# Minibinder mutations against a Eubacterium DUF2187 domain-containing protein

The target is a DUF2187 domain-containing protein from Eubacterium.

Target sequence: MTMTEFDKLKIGDEVVLNGHCKRNAGVHCTVISIDGFNRTVDIQTVNNEPIYISCGNKTGIKTIWNTFSYQSINLA

Starting binder sequence: SSAALRALIDEVKENYDEEFGDAIQILQYLQSSLEELGMPLPPQIEAALLAASREGKSIEEVIEILERLLKEIEAEDAAASNN

Predicted complex (target, then binder):
Amino acid sequence: MTMTEFDKLKIGDEVVLNGHCKRNAGVHCTVISIDGFNRTVDIQTVNNEPIYISCGNKTGIKTIWNTFSYQSINLA
Amino acid sequence: SSAALRALIDEVKENYDEEFGDAIQILQYLQSSLEELGMPLPPQIEAALLAASREGKSIEEVIEILERLLKEIEAEDAAASNN
């Protein structure tokens, strides 16, 4: 989303991951907190399933995505 | 030492097209991976990734910033090893 769209975002809004990360493209989430300074959101998936990085972590460590930049989300 | 950090950042550089859409995704990856290794994330890397998110920098710009900071950290490690 744009910075202007982000400035209007509210807790409880539905957002969709926009495919900057191909694994997460089209995943629907609810905004649970907003950092207006860093322009980030904490999200929860609509089914409460965590989001993991898998392809970028060759050590076998799974990273849970809870926080996203405004750049990675759109309004649903 | 900086060897683990280098390995993680090289992983980001190889995979950013598919796995890392923004600086915050990179930050979470580095934090989680270093925590599993019992290592702190250098504060200058954390600050740079947060600033990149605030400023809306492209992932390519973020990669360039990370490489610059990593080279500085590697140089500090090399200097410390000579004493």
């Amino acid at each position: 989303m744009t910075m202007t769209e982000f400035d209007k975002l509210k807790i409880g809004d539905e957002v969709v991951l926009n495919g900057h990360c191909k694994r997460n493209a089209g995943v629907h989430c609810t905004v649970i907190s907003i950092d207006g300074f860093n322009r980030t959101v904490d999200i929860q998936t609509v089914n409460n399933e965590p989001i993991y990085i898998s392809c970028g972590n060759k050590t076998g460590i799974k990273t849970i995505w809870n926080t996203f930049s405004y750049q990675s989300i759109n309004l649903a | 030492s900086s060897a683990a950090l280098r390995a993680l950042i090289d992983e980001v550089k190889e995979n950013y097209d598919e796995e890392f859409g923004d600086a915050i995704q990179i930050l979470q990856y580095l934090q989680s991976s270093l925590e599993e290794l019992g290592m702190p994330l250098p504060p200058q890397i954390e600050a740079a990734l947060l600033a990149a998110s605030r400023e809306g920098k492209s992932i390519e710009e973020v990669i360039e910033i990370l490489e610059r900071l990593l080279k500085e950290i590697e140089a500090e490690d090399a200097a410390a090893s000579n004493n």

All structures and binding effects described here are computed, not measured.

## The binder's second and third helices

The first candidate carries Q28H, L50H and G56L, and its modelled interaction is much weaker than the starting design's. No reliable binding pose emerges. In the starting design, binder Gln28 lies against the target's Trp65 and Thr67, and binder Gly56 makes a backbone hydrogen bond to the target's Gln71. The responsible mutation cannot be singled out.

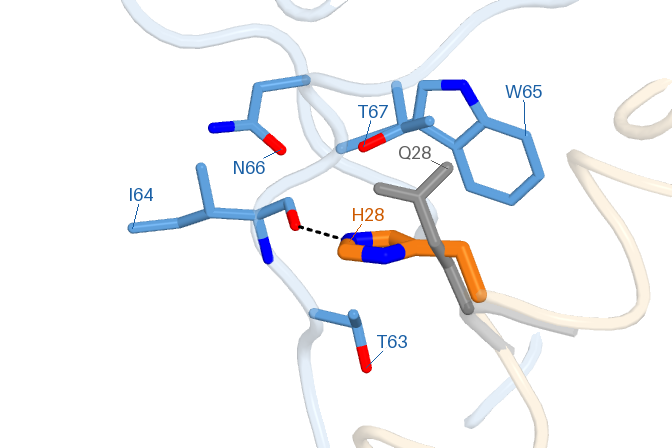
Q28H beside the target's Trp65 and Thr67, with the old side chain gray, the new one orange and target residues blue. Only one of the repeated predictions is pictured each time, with dashes for its possible hydrogen bonds; the description keeps to bonds found in a majority of the models.

With I9V, L27W, Y29F and S53N, the modelled interaction gets stronger. On helix 3, Asn53 keeps serine's hydrogen bond to the target's Asn38 backbone, and its longer amide side chain also reaches Ser69. On helix 2, Phe29 retains tyrosine's contact with the target's Ile53 and adds Cys55. Positions 9 and 27 make no lasting target contact. The mutations share the credit, and this candidate becomes the incumbent.

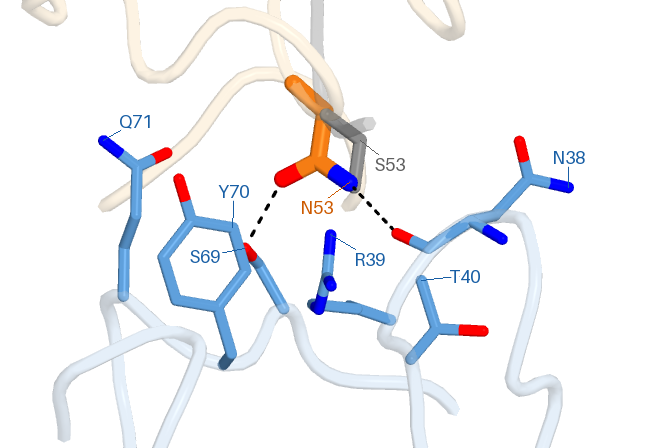
S53N with the target's Asn38, Ser69 and Gln71.

S32Q, E36Q and S58P leave the modelled interaction essentially unchanged. Binder Gln36 settles against the target's Ile61, which glutamate only grazed, while Gln32 and Pro58 have no steady partner. Gains and losses elsewhere may cancel, and the incumbent stays.

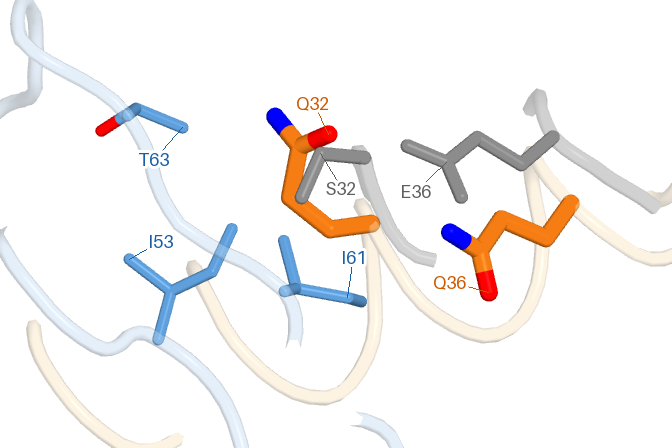
S32Q and E36Q near the target's Ile61 and Thr63.

Combining N15D, G21S, I24A and L50R weakens the modelled interaction sharply. Binder Ile24 rests on the target's Thr40, Thr67 and Ser69, which the small alanine hardly reaches. That lost packing is a plausible cause, although binder contacts with the target's Arg23 also disappear. New contacts from Ser21 and Arg50, to the target's Ser72 and Asn38 respectively, do not compensate.

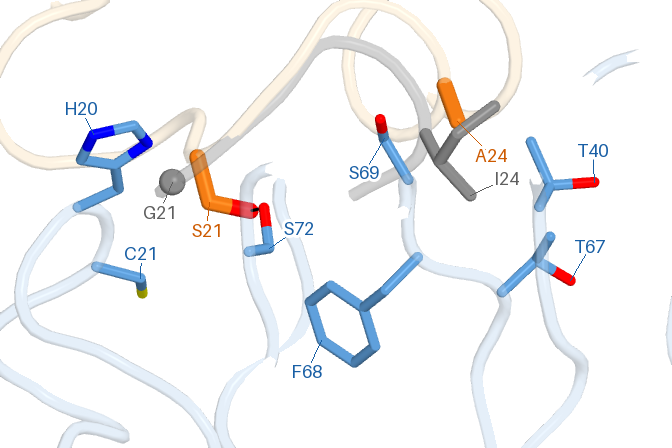
G21S and I24A with the target's His20, Thr40, Thr67, Ser69 and Ser72.

Q28N, S32N and S58P together make the modelled interaction stronger, and all are carried forward. The shorter Asn28 gives up packing on the target's Trp65 and Thr67 but keeps the hydrogen bond to the Thr67 backbone. Asn32 only brushes the target, and Pro58 makes no steady contact. The pose shifts, bringing binder Ile24, Gln25 and Phe29 to the target's Phe68, Ser72 and Ser54, respectively. This reseating may explain the gain.

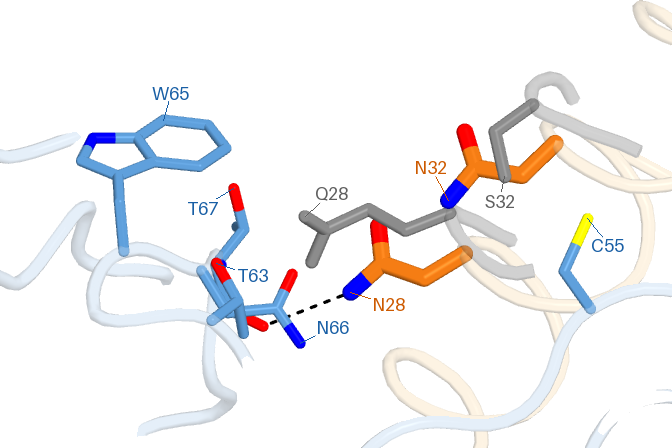
Q28N and S32N with the target's Cys55, Trp65 and Thr67.

## The contact face of helix 2

For E11K, Q25D, S33V and E36K, the modelled interaction is about level with the incumbent's, which is retained. Asp25 loses glutamine's hydrogen bonds to the target's His20 backbone and Ser72, and Val33 trades a hydrogen bond to the target's Gly56 for packing on Cys55. Lys36 leaves the target's Cys55, while Lys11 meets Gly56. The new packing may offset the losses.

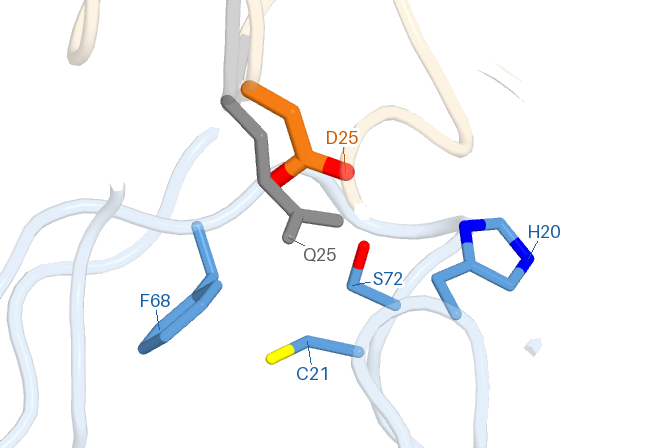
Q25D beside the target's His20, Phe68 and Ser72.

The candidate with I24A, F29H and S33N has a far weaker modelled interaction and no dependable pose. It alters both hydrophobic side chains that seat helix 2: Ile24 by the target's Thr67 and Phe68, and Phe29 across Ser54 to Gly56. Ser33's hydroxyl goes too. This is another large loss involving Ala24, again without isolating it.

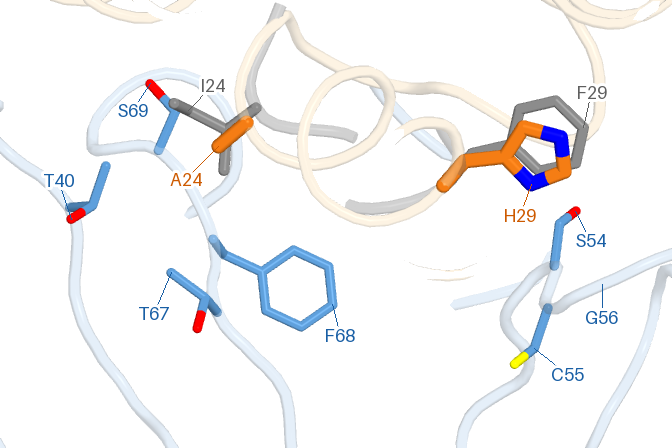
F29H and I24A with the target's Ser54 to Gly56, Thr40 and Thr67 to Ser69.

Q25T alone makes the modelled interaction weaker. Glutamine hydrogen-bonds to the target's His20 backbone and Ser72, whereas the short, branched threonine holds no contact. Reach probably matters, although the earlier Asp25 candidate lost the same bonds without a net cost, perhaps because its other mutations compensated.

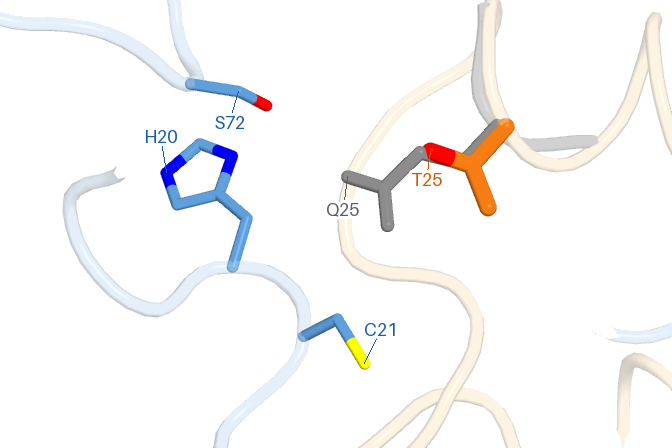
Q25T near the target's His20, Cys21 and Ser72.

The modelled interaction also weakens with F29H on its own. Histidine gains a hydrogen bond to the target's Ser54 but no longer covers Cys55 and Gly56, and binder Glu19 loses its own bond to Ser54. This patch appears to prefer a broad nonpolar ring to a smaller polar one.

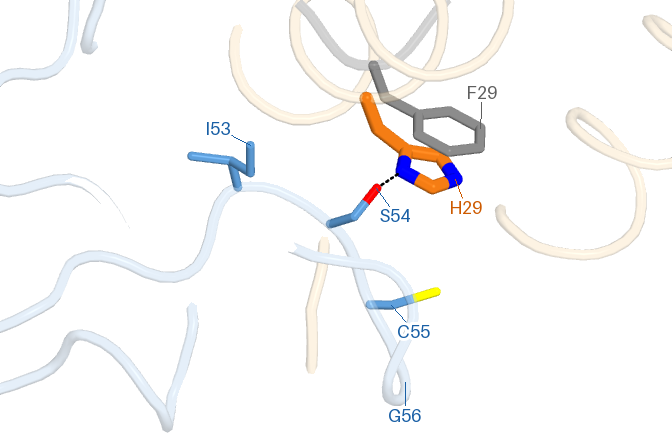
F29H against the target's Ser54, Cys55 and Gly56.

## The central contacts and their flanks

L8K, E19D and R54N produce a much weaker modelled interaction. On helix 1, Asp19 preserves the salt bridge to the target's Arg23, and Lys8 gains a hydrogen bond to Asn57. On helix 3, however, the long Arg54 lies along the target's Phe37 and hydrogen-bonds to Asn38, while asparagine scarcely meets either. R54N is the likeliest cause, though helix 2 also loses contacts.

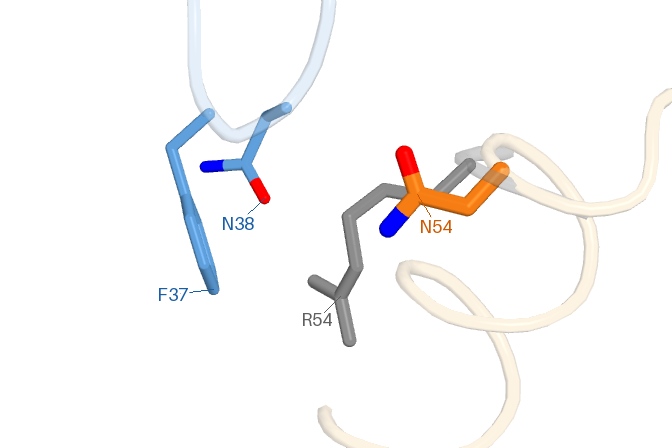
R54N beside the target's Phe37 and Asn38.

A large drop in the modelled interaction follows W27R, F29L, E36K and K57R. In the incumbent's pose, Trp27 packs against the target's Thr67, which arginine merely skims. Leu29 reaches only Ser54 of the target patch that phenylalanine covers. Lys36 moves from the target's Cys55 to Ile61, and Arg57 has no steady partner. Losing both aromatic rings may account for much of the drop.

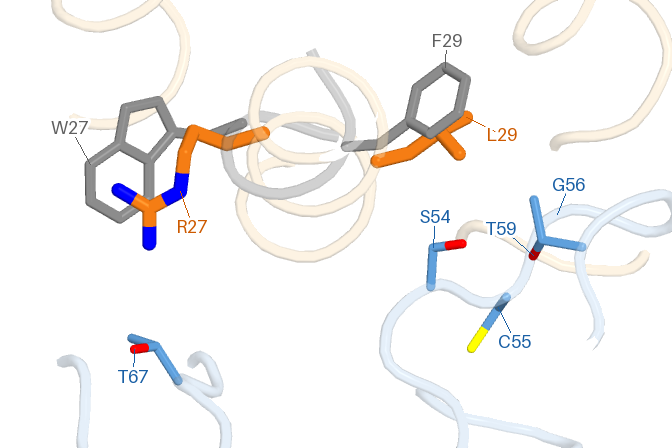
F29L and W27R with the target's Ser54, Cys55, Gly56 and Thr67.

With E19I, Q25H, F29L and N53D, the modelled interaction becomes far weaker, and no pose can be trusted. Isoleucine cannot replace Glu19's salt bridge to the target's Arg23. Aspartate lacks the side-chain hydrogen-bond donor of Asn53, which in the incumbent engages the target's Asn38, Ser69, Tyr70 and Gln71. Helix 2 changes as well, so the blame cannot be apportioned.

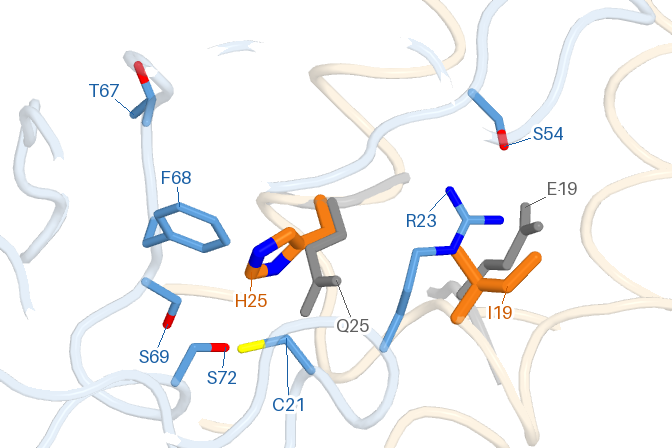
E19I and Q25H laid onto the earlier design's pose, near the target's Arg23, Ser54, Phe68 and Ser72.

L8A, E18Q and F29Q weaken the modelled interaction. Binder positions 8 and 18 have only marginal contacts to begin with. Gln29 packs on the target's Ser54 and Cys55 and hydrogen-bonds to the Cys55 backbone, but leaves Gly56, to which binder Ser33 also loses its bond. As with histidine, an added hydrogen bond seems a poor exchange for the phenyl ring.

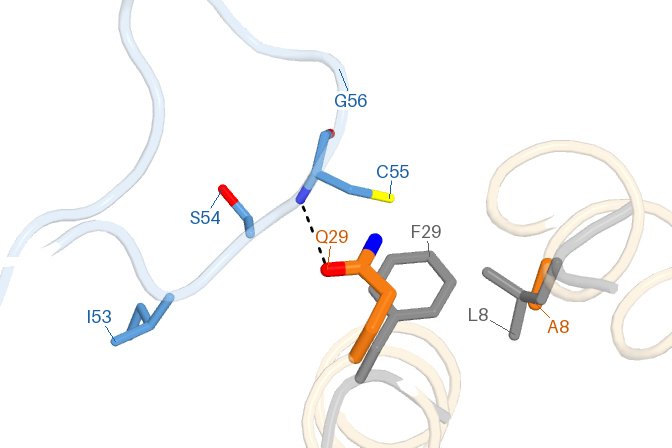
F29Q and L8A with the target's Ile53 to Gly56.

Reverting position 28 with N28Q gives a weaker modelled interaction. Glutamine itself makes more contacts, regaining packing on the target's Trp65 and Thr67 and bonding to the Asn66 backbone as well as Thr67's. Yet binder Gln25, Phe29 and Ser33 lose contacts with the target's Ser72, Ser54 and Gly56, respectively. The shorter asparagine probably lets the whole helix sit better.

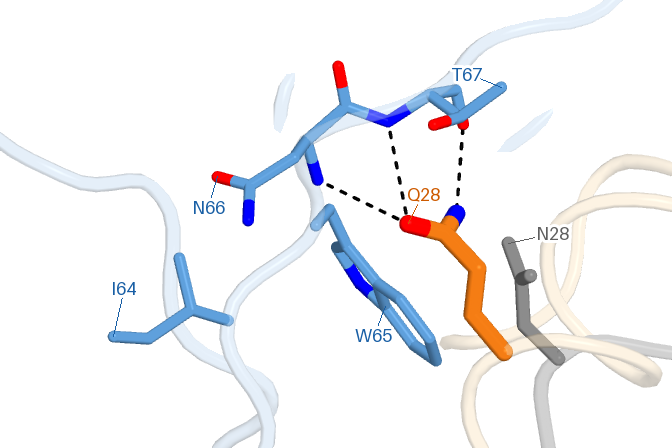
N28Q beside the target's Trp65, Asn66 and Thr67.

## Helix 1 and the adjoining loop

The single mutation E11W makes the modelled interaction stronger and gives a new incumbent. Glutamate only grazes the target's Gly56, whereas tryptophan packs against Ser54, Asn57 and Thr59. Its broad ring likely covers surface that glutamate leaves open.

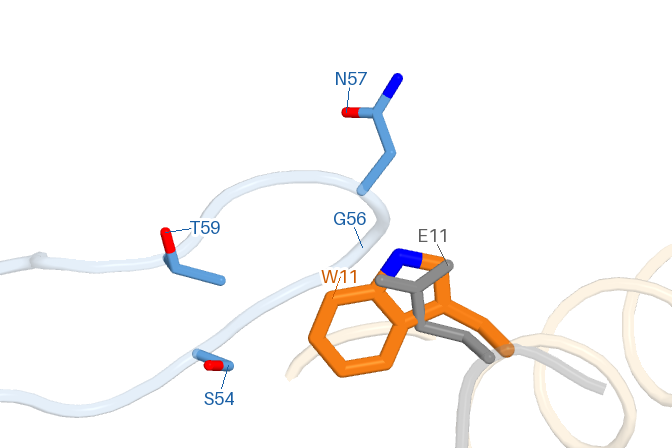
E11W with the target's Ser54, Gly56, Asn57 and Thr59.

E19H, N53A and E55Q leave the modelled interaction much weaker. His19 hydrogen-bonds to the target's Arg23 and Ser54 but lacks the negative charge for a salt bridge. Ala53 loses asparagine's hydrogen bonds to the target's Asn38, Ser69 and Gln71, while position 55 stays peripheral. Either polar loss could be responsible.

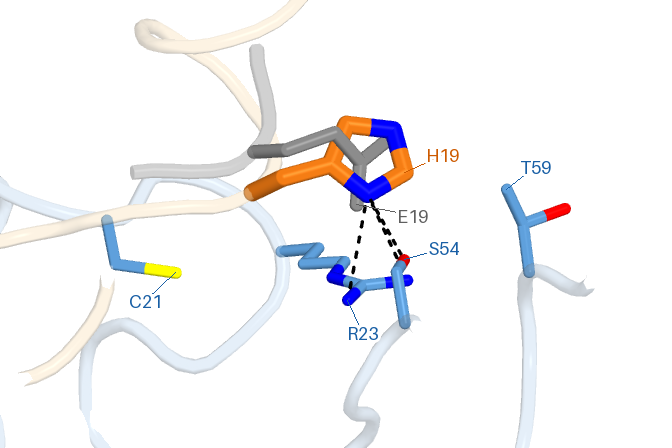
E19H beside the target's Arg23, Ser54 and Thr59.

F20W, in the binder loop after helix 1, weakens the modelled interaction. Phenylalanine lightly touches the target's His20 and Lys22, and tryptophan just as lightly touches His20 and Ser54. These contacts do not explain the loss.

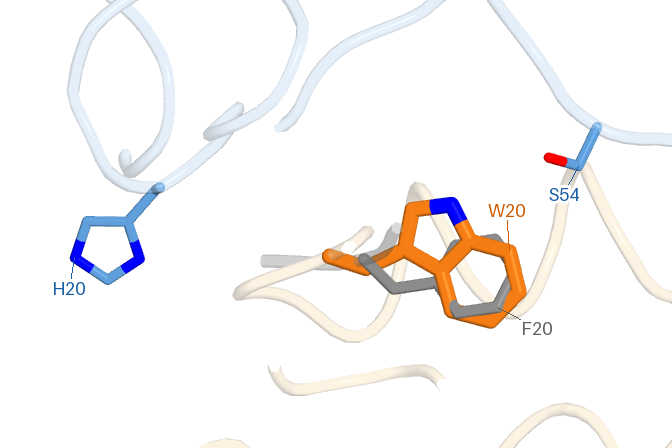
F20W near the target's His20 and Ser54.

## The resulting interface

The best design is the E11W candidate, which also carries I9V, L27W, Y29F, S53N, Q28N, S32N and S58P. Its modelled interaction is far stronger than the starting design's, and its interface is predicted with confidence.

Final binder sequence: SSAALRALVDWVKENYDEEFGDAIQIWNFLQNSLEELGMPLPPQIEAALLAANREGKPIEEVIEILERLLKEIEAEDAAASNN

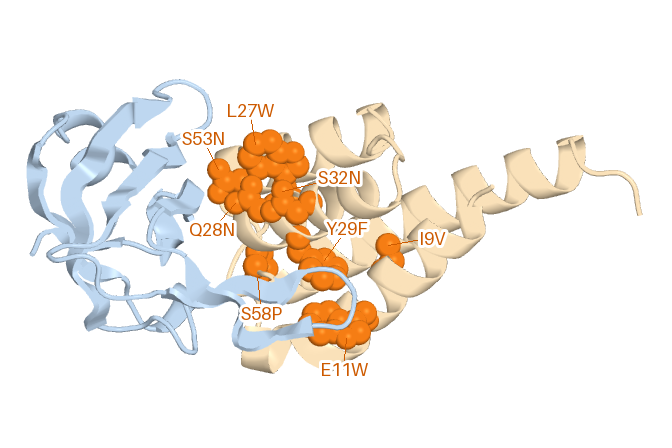
The whole final complex, with the target pale blue, the binder pale orange and side chains that differ from the start as orange spheres.

The predictions favor broad rings around the target's Ser54 to Thr59, supplied by binder Trp11 and Phe29. On helix 2, they favor a short amide at position 28 for the target's Thr67 backbone and a longer one at position 25 for Ser72. Single mutations support each of these choices.

Evidence from combined mutations is less certain. It favors a bulky hydrophobic binder residue 24 against the target's Thr40 and Thr67 to Ser69, and an acidic residue 19 facing Arg23. On helix 3, it favors Asn53 bonding to the target's Asn38, Ser69 and Gln71, with Arg54 along Phe37 and Asn38.

The predictions disfavor polar replacements for binder Phe29, threonine at 25, glutamine at 28 and tryptophan at 20, and probably also alanine at 24 or 53 and a shortened residue 54. An extra local hydrogen bond is not expected to help when it costs the packing or placement of helix 2.